# Mutating a nanobody against an AsnC family transcriptional regulator

The target, an AsnC family protein from Pseudomonadota: MEESGLISRYVTLLDPLQLGLSVSVFIQIRLERQVESGLEVFQEAIRGYPEVMECYLMTGDADYLIRVVVPDVQALERFIVDELSKIPGVANIRSSFALKQVKYQTALPLPVTDSSTKQRRS

The starting binder, a 126-residue nanobody: QVQLQESGGGLVQAGGSLTLSCAVSGLTSRPNVVGWFRQAPGKEREFVAAIRWIVGTTYYTDSVKGRFTISRDNAKNTVFLQMNSLKPEDTAVYYCAAGERFYRDRLANPEAYDYWGQGTQVTVSS

Predicted complex (target, then binder):
């Protein structure tokens, strides 16, 4: 069933608004370039925050992009000031509020090959 | 498996000081939060202090603020509780606790912690 690893896990999706989690924010984080082991320290800290839904090491201007879900703006402020900004090596934090989730899709676009153009899709 | 070993308890006169230690060993990752709880005879286990391992932020229950200081030594994977100006009401078994996740709004809740030490007795005589 899942033994090949193609099916990674089963999840139940909950409505954040019904749980009172009304603030969703994307945060770009840049680390100081002169801090050795800074990536590992940052990643270890982030794994311990239940508020952090996603964390990606990025190309471009920011080192990390995270998505945070909290009940209100005061909770967001406490998270940024008391936790995120104090992680060793953090140089810059930039927040962008998610005003509206226009699309969220978990179904992967399945590949199609020439020899399989008539295969059933399920 | 993560193991927590407390040390440093003992008998001390009121107004005196003690330093408790909690050595963290076992698993591949450091805990995200380490806290101290205490339990006096006939009472529920109560929160004393916690430290965020990586960021160093500290938290205290009101009755110990200004008297107790929690700290850590990253190199030795050890957390300390410096207890000054001790009072008879500080008498309790002190437990070290560690959590893999940090729940800011549940620091005082024992269920927020995944691992527990065996406890060390602190007795403050009048």
């Amino acid at each position: 069933m899942e033994e090949s690893g193609l099916i990674s896990r089963y999840v139940t999706l909950l409505d954040p608004l019904q749980l009172g989690l009304s603030v969703s924010v994307f945060i770009q984080i840049r680390l100081e370039r002169q801090v050795e082991s800074g990536l590992e320290v940052f990643q270890e800290a982030i794994r311990g925050y239940p508020e952090v839904m996603e964390c990606y090491l990025m190309t471009g201007d920011a080192d990390y992009l995270i998505r945070v879900v909290v009940p209100d703006v005061q909770a967001l402020e406490r998270f940024i000031v008391d936790e995120l900004s104090k992680i060793p090596g953090v140089a810059n934090i930039r927040s962008s509020f998610a005003l509206k989730q226009v699309k969220y899709q978990t179904a992967l676009p399945l590949p199609v090959t020439d020899s399989s153009t008539k295969q059933r899709r399920s | 498996q993560v193991q927590l070993q407390e040390s440093g308890g003992g008998l001390v006169q009121a107004g005196g000081s003690l330093t408790l230690s909690c050595a963290v060993s076992g698993l591949t990752s450091r805990p995200n939060v380490v806290g101290w709880f205490r339990q006096a005879p006939g009472k529920e286990r109560e929160f004393v202090a916690a430290i965020r391992w990586i960021v160093g932020t500290t938290y205290y229950t009101d009755s110990v603020k200004g008297r107790f200081t929690i700290s850590r030594d990253n190199a030795k994977n050890t957390v300390f509780l410096q207890m000054n100006s001790l009072k008879p009401e500080d008498t309790a078994v002190y437990y070290c606790a560690a959590g893999e996740r940090f729940y800011r709004d549940r620091l005082a809740n024992p269920e927020a912690y995944d691992y527990w030490g065996q406890g060390t007795q602190v007795t403050v005589s009048s």

The target site of interest combines helices (V41, E44, A45, R47, G48, A75, R78, D82, E83, K86) and loops (Y49, P50, E51, I87, P88), mixing nonpolar and charged side chains.

All structures and binding effects here are computed, and none is measured. Numbering runs sequentially along each chain, with no antibody scheme. Every mutation lies in one of the binder's recognition loops, CDR1, CDR2 or CDR3.

## Trial 1: V55P, G99A

The running best is the starting design, whose position on the target is too uncertain to assign contacts. Would V55P in CDR2 and G99A in CDR3, which both restrict the backbone, leave binding unaffected?

Result: No, predicted binding drops, and the pair is discarded. The variant has no reliable placement either.

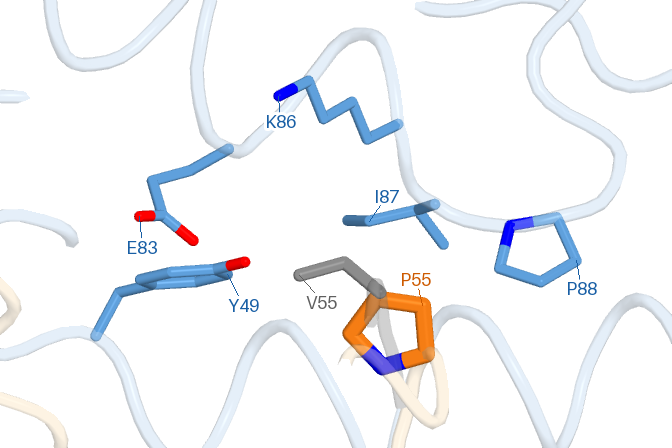
V55P is shown with the old side chain gray, the new one orange, and target Y49, E83, K86, I87 and P88 blue. These views use one predicted model apiece and draw its polar contacts as dashes; the text goes by what most predictions agree on, which may be fewer bonds.

## Trial 2: R52L, R104D

R52L makes a positive CDR2 residue nonpolar, while R104D reverses a CDR3 charge. Is binding impaired?

Result: Yes, it is predicted to be. Losing positive charge may matter, but there are no dependable contacts to confirm this.

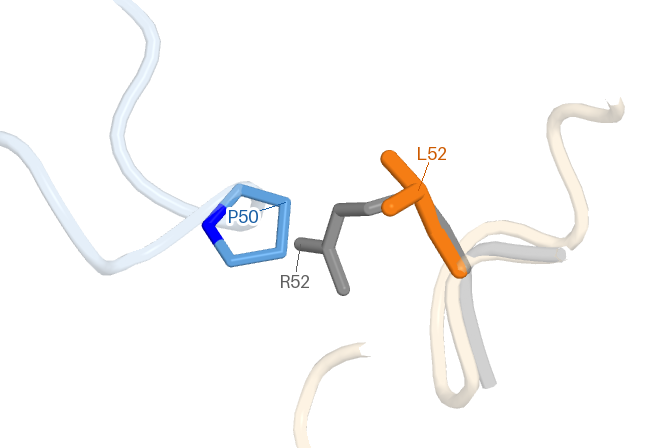
R52L appears near target P50, with the old binder laid onto the new pose.

## Trial 3: V55P, F102A, A108S

V55P puts proline in CDR2, while in CDR3 F102A removes an aromatic ring and A108S adds a hydroxyl. Is binding weaker or stronger?

Result: Weaker, by prediction. The binder's placement stays uncertain, as does the cause.

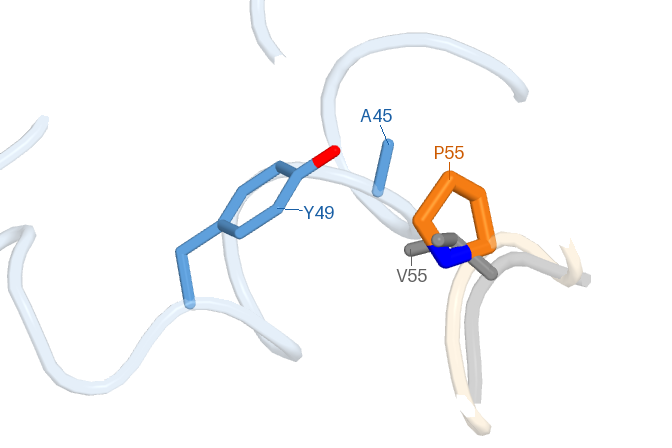
V55P appears near target A45 and Y49, with the old binder superposed on the new pose.

## Trial 4: R52K, Y103L

R52K keeps a CDR2 charge with fewer hydrogen-bond donors, and Y103L makes an aromatic CDR3 residue aliphatic. Do they undermine the running best?

Result: Yes, computed binding weakens, with no trustworthy interface to show which mutation is responsible.

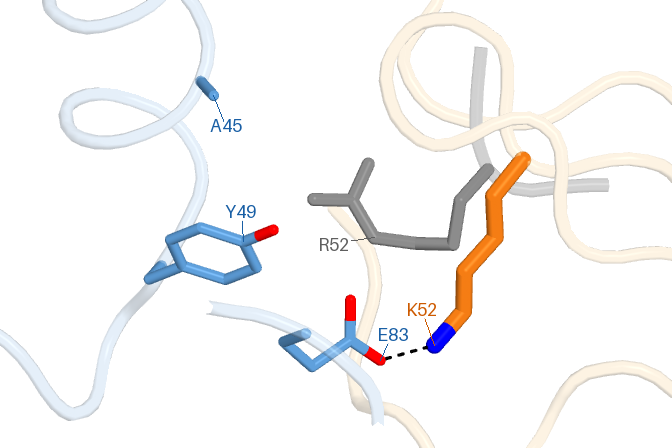
R52K is shown with target A45, Y49 and E83.

## Trial 5: Y59N, Y103K, R104Y

Y59N shrinks a CDR2 side chain, while Y103K and R104Y exchange the order of ring and positive charge in CDR3. What verdict describes the predicted consequence?

Result: Decline. The modelled complex is too uncertain to explain it.

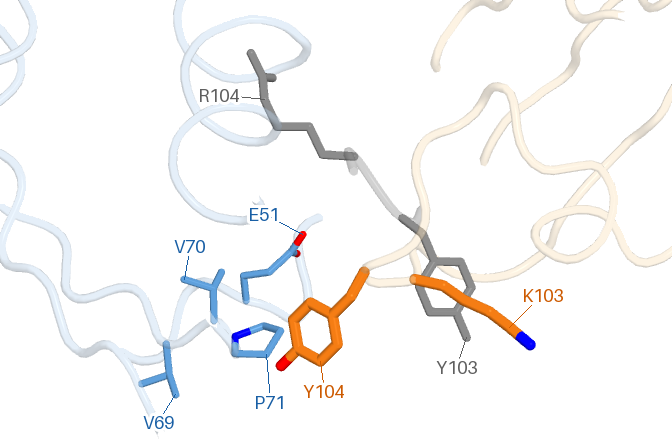
R104Y and Y103K appear near target E51, V69, V70 and P71, with the old binder overlaid on the new pose.

## Trial 6: S29Y, V55T, Y103S

S29Y adds a ring to CDR1, V55T makes CDR2 more polar, and Y103S takes a ring from CDR3. Are they likely to reinforce the interaction?

Result: No, they are expected to undermine it, and no clear binding arrangement emerges.

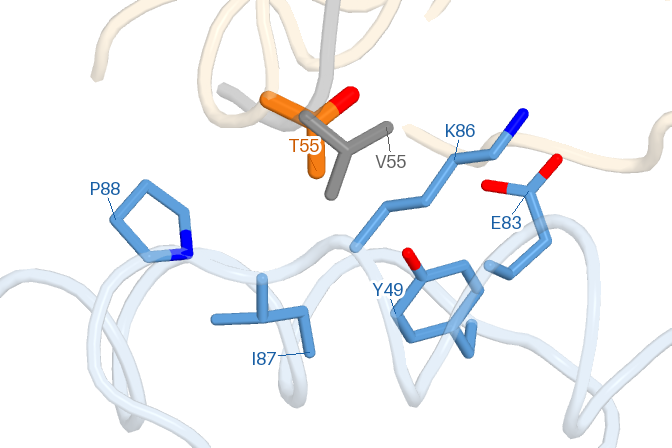
V55T is shown with target Y49, E83, K86, I87 and P88.

## Trial 7: T57Y, R101D

T57Y enlarges a CDR2 residue, and R101D turns a positive CDR3 residue negative. Is it true that binding would be unaffected?

Result: No, computed binding falls. Added bulk or reversed charge could be responsible, but the contacts remain unknown.

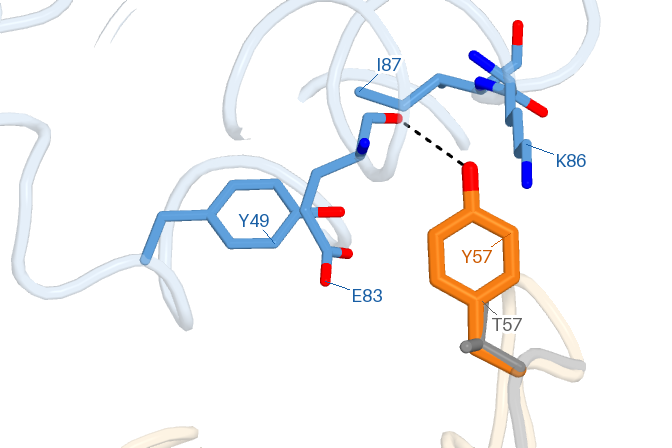
T57Y appears near target Y49, E83, K86 and I87, with the old binder laid onto the new pose.

## Trial 8: R101K, R104Y

Both mutations replace CDR3 arginines, R101K retaining the charge and R104Y trading it for a ring. Do they impair binding?

Result: Yes, the prediction worsens. Without a settled pose, the reason stays open.

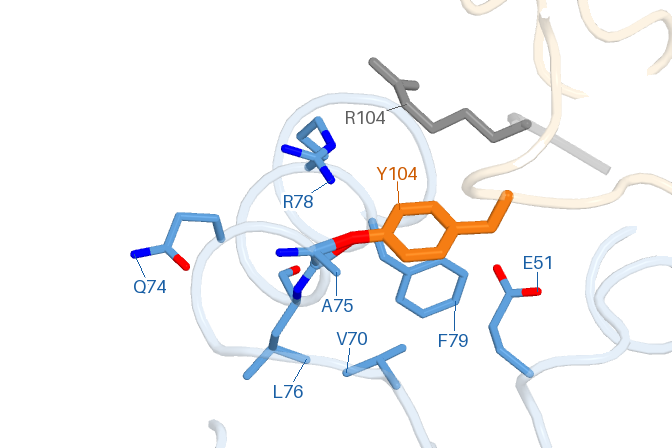
R104Y is shown with target E51, V70, Q74, A75, L76, R78 and F79.

## Trial 9: R30S, I54V

R30S removes a CDR1 charge, and I54V trims one carbon from CDR2. Is binding weaker or stronger?

Result: Neither. Predicted binding is about the same, and the starting design remains the running best. Since neither design docks convincingly, this says little about what an interface would tolerate.

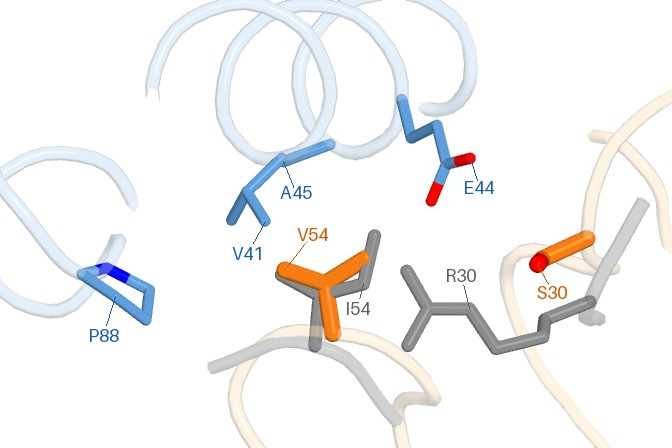
I54V and R30S are shown with target V41, E44, A45 and P88.

## Trial 10: S29A, R52K, V55S

S29A removes a CDR1 hydroxyl, while in CDR2 R52K swaps positive groups and V55S introduces a small polar residue. Do they undermine the running best?

Result: Yes, modelled binding suffers. Trial 4 shares R52K, but neither trial isolates it or yields dependable contacts.

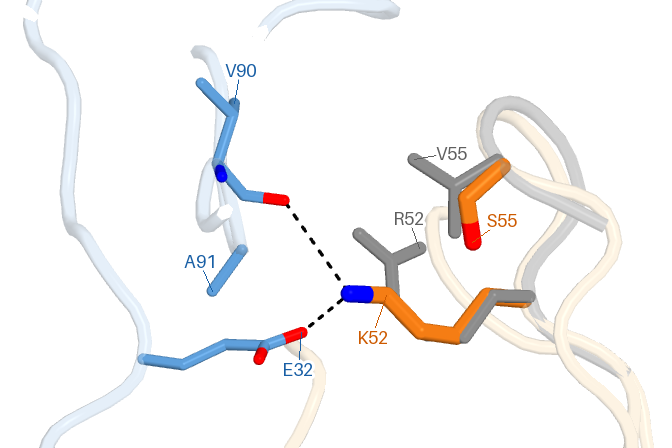
R52K and V55S appear near target E32, V90 and A91, with the old binder superposed on the new pose.

## Trial 11: N32L, R104S

N32L makes a CDR1 residue nonpolar, and R104S makes a long, charged CDR3 residue short and neutral. What is the predicted effect?

Result: Decline. Every variant lacking R104 so far fares worse, which hints that it matters, although it never changes alone.

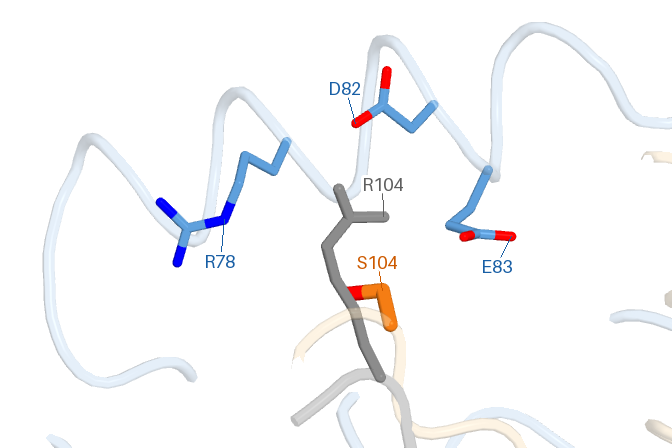
R104S is shown with target R78, D82 and E83.

## Trial 12: R52P, Y59F, Y103F

R52P removes a charge and constrains CDR2, while Y59F and Y103F strip hydroxyls from CDR2 and CDR3. Is the interaction likely to be reinforced?

Result: No, it is predicted to weaken, again without a well-defined interface to explain why.

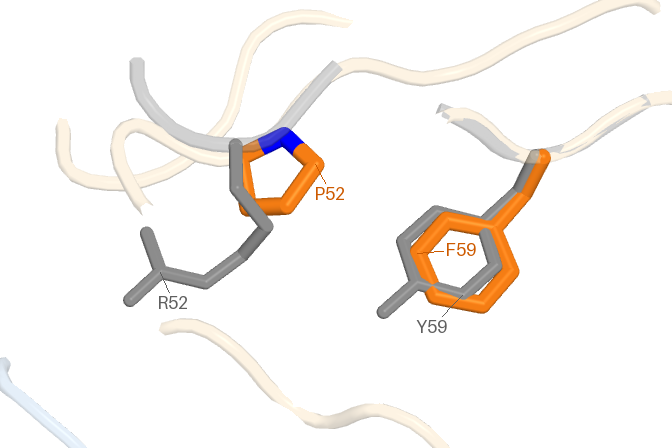
R52P and Y59F appear with the old binder overlaid on the new pose and no target residue near enough to draw.

## Trial 13: V55P, G99A, F102A

V55P in CDR2 and G99A in CDR3 restrict the backbone, while F102A removes a CDR3 ring. None of the old residues has assignable contacts. Would binding be unaffected?

Result: No, predicted binding rises greatly, and all three mutations enter the new running best.

The binder now has a defined pose. Its P55 rests against target A45, I87 and P88, a nonpolar patch suited to proline's ring. Binder A99 makes no lasting target contact, and A102 only grazes target G48, P50 and E51.

This variant differs from trial 1 only by F102A, so that mutation is decisive alongside P55 and A99. Perhaps the phenyl ring obstructs this pose. Yet trial 3 also contains V55P and F102A and fares worse, so either G99A is needed too, possibly to shape CDR3, or A108S is harmful.

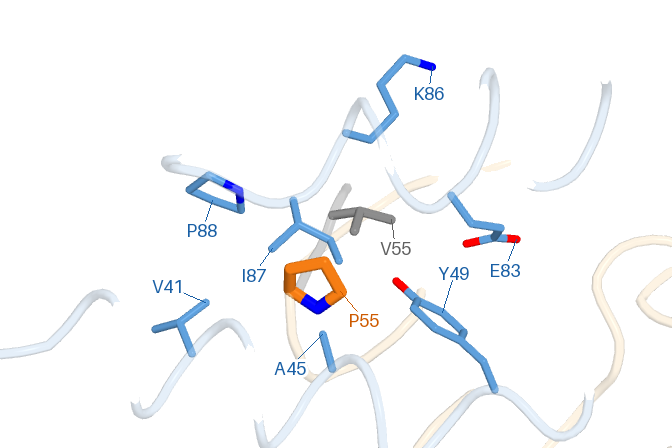
V55P is shown with target V41, A45, Y49, E83, K86, I87 and P88.

## Trial 14: N32M, Y103Q, R104L

In the running best, N32 of CDR1 touches target G48, and Y103 of CDR3 lies against target P50 and E51. Neighbouring R104 packs against target D82 and E83, forms a salt bridge with D82, and hydrogen-bonds through its backbone to E51. Is binding impaired by N32M, Y103Q and R104L?

Result: Yes, predicted binding falls sharply, so the trial 13 design stays.

Binder M32 and Q103 touch the same residues as their predecessors. L104 keeps the backbone hydrogen bond and meets target R78 and E83, but loses D82. Leucine cannot form a salt bridge, making that loss a plausible cause. Glutamine may also cover target P50 less well than a flat ring does, and the three effects cannot be separated.

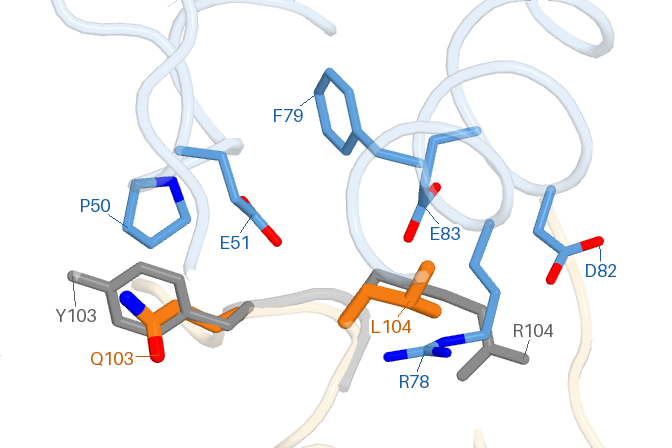
R104L and Y103Q are shown with target P50, E51, R78, F79, D82 and E83.

## Trial 15: E100R, A102I

In CDR3 of the running best, E100 has no persistent target contact, and A102 brushes target G48, P50 and E51. With the charge reversal E100R and the enlargement A102I, is binding weaker or stronger?

Result: Stronger, by prediction, and both mutations are carried forward.

The contacts do not explain the gain. Binder R100 has no steady partner on the target, and I102 only skims target P50. Binder N32 also loses its contact with target G48, and binder R52 its hydrogen bond to that residue's backbone. Added positive charge may suit the site's acidic residues, or CDR3 may hold its shape better, but neither mutation is tested alone.

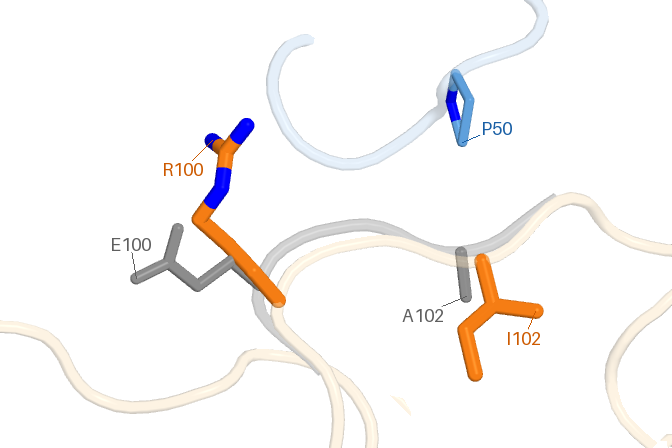
A102I and E100R are shown with target P50.

## The resulting design

The overall best comes from trial 15 and carries V55P, G99A, E100R and F102I relative to the start. Its predicted binding is far better, and its interface is confidently modelled.

Its sequence: QVQLQESGGGLVQAGGSLTLSCAVSGLTSRPNVVGWFRQAPGKEREFVAAIRWIPGTTYYTDSVKGRFTISRDNAKNTVFLQMNSLKPEDTAVYYCAAARRIYRDRLANPEAYDYWGQGTQVTVSS

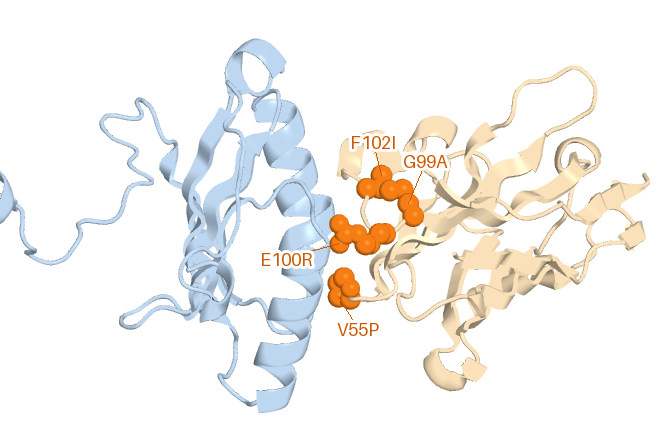
The whole complex shows the target in pale blue and the binder in pale orange, with side chains that differ from the start as orange spheres.

## What this target wants from a binder

In CDR2, the predictions favor compact nonpolar residues: I54 against target E44 and A45, and P55 against target A45, I87 and P88. Binder T57 lies against target K86. Target E83 accepts a salt bridge from positive binder R52, which also contacts target Y49, and a hydrogen bond from binder Y59.

In CDR3, they favor complementary charges, with R104 pairing with target D82 and D105 with target R78. Long or aromatic side chains supply packing: R101 covers target G48 and P50, and Y103 covers target P50 and E51. Binder A99, R100 and an aliphatic residue at 102 are favored in combination, despite little direct contact.

The predictions argue against phenylalanine at binder position 102 alongside P55 and A99. They also discourage replacing binder R52, Y59, R101, Y103 or R104, although that evidence comes entirely from grouped mutations.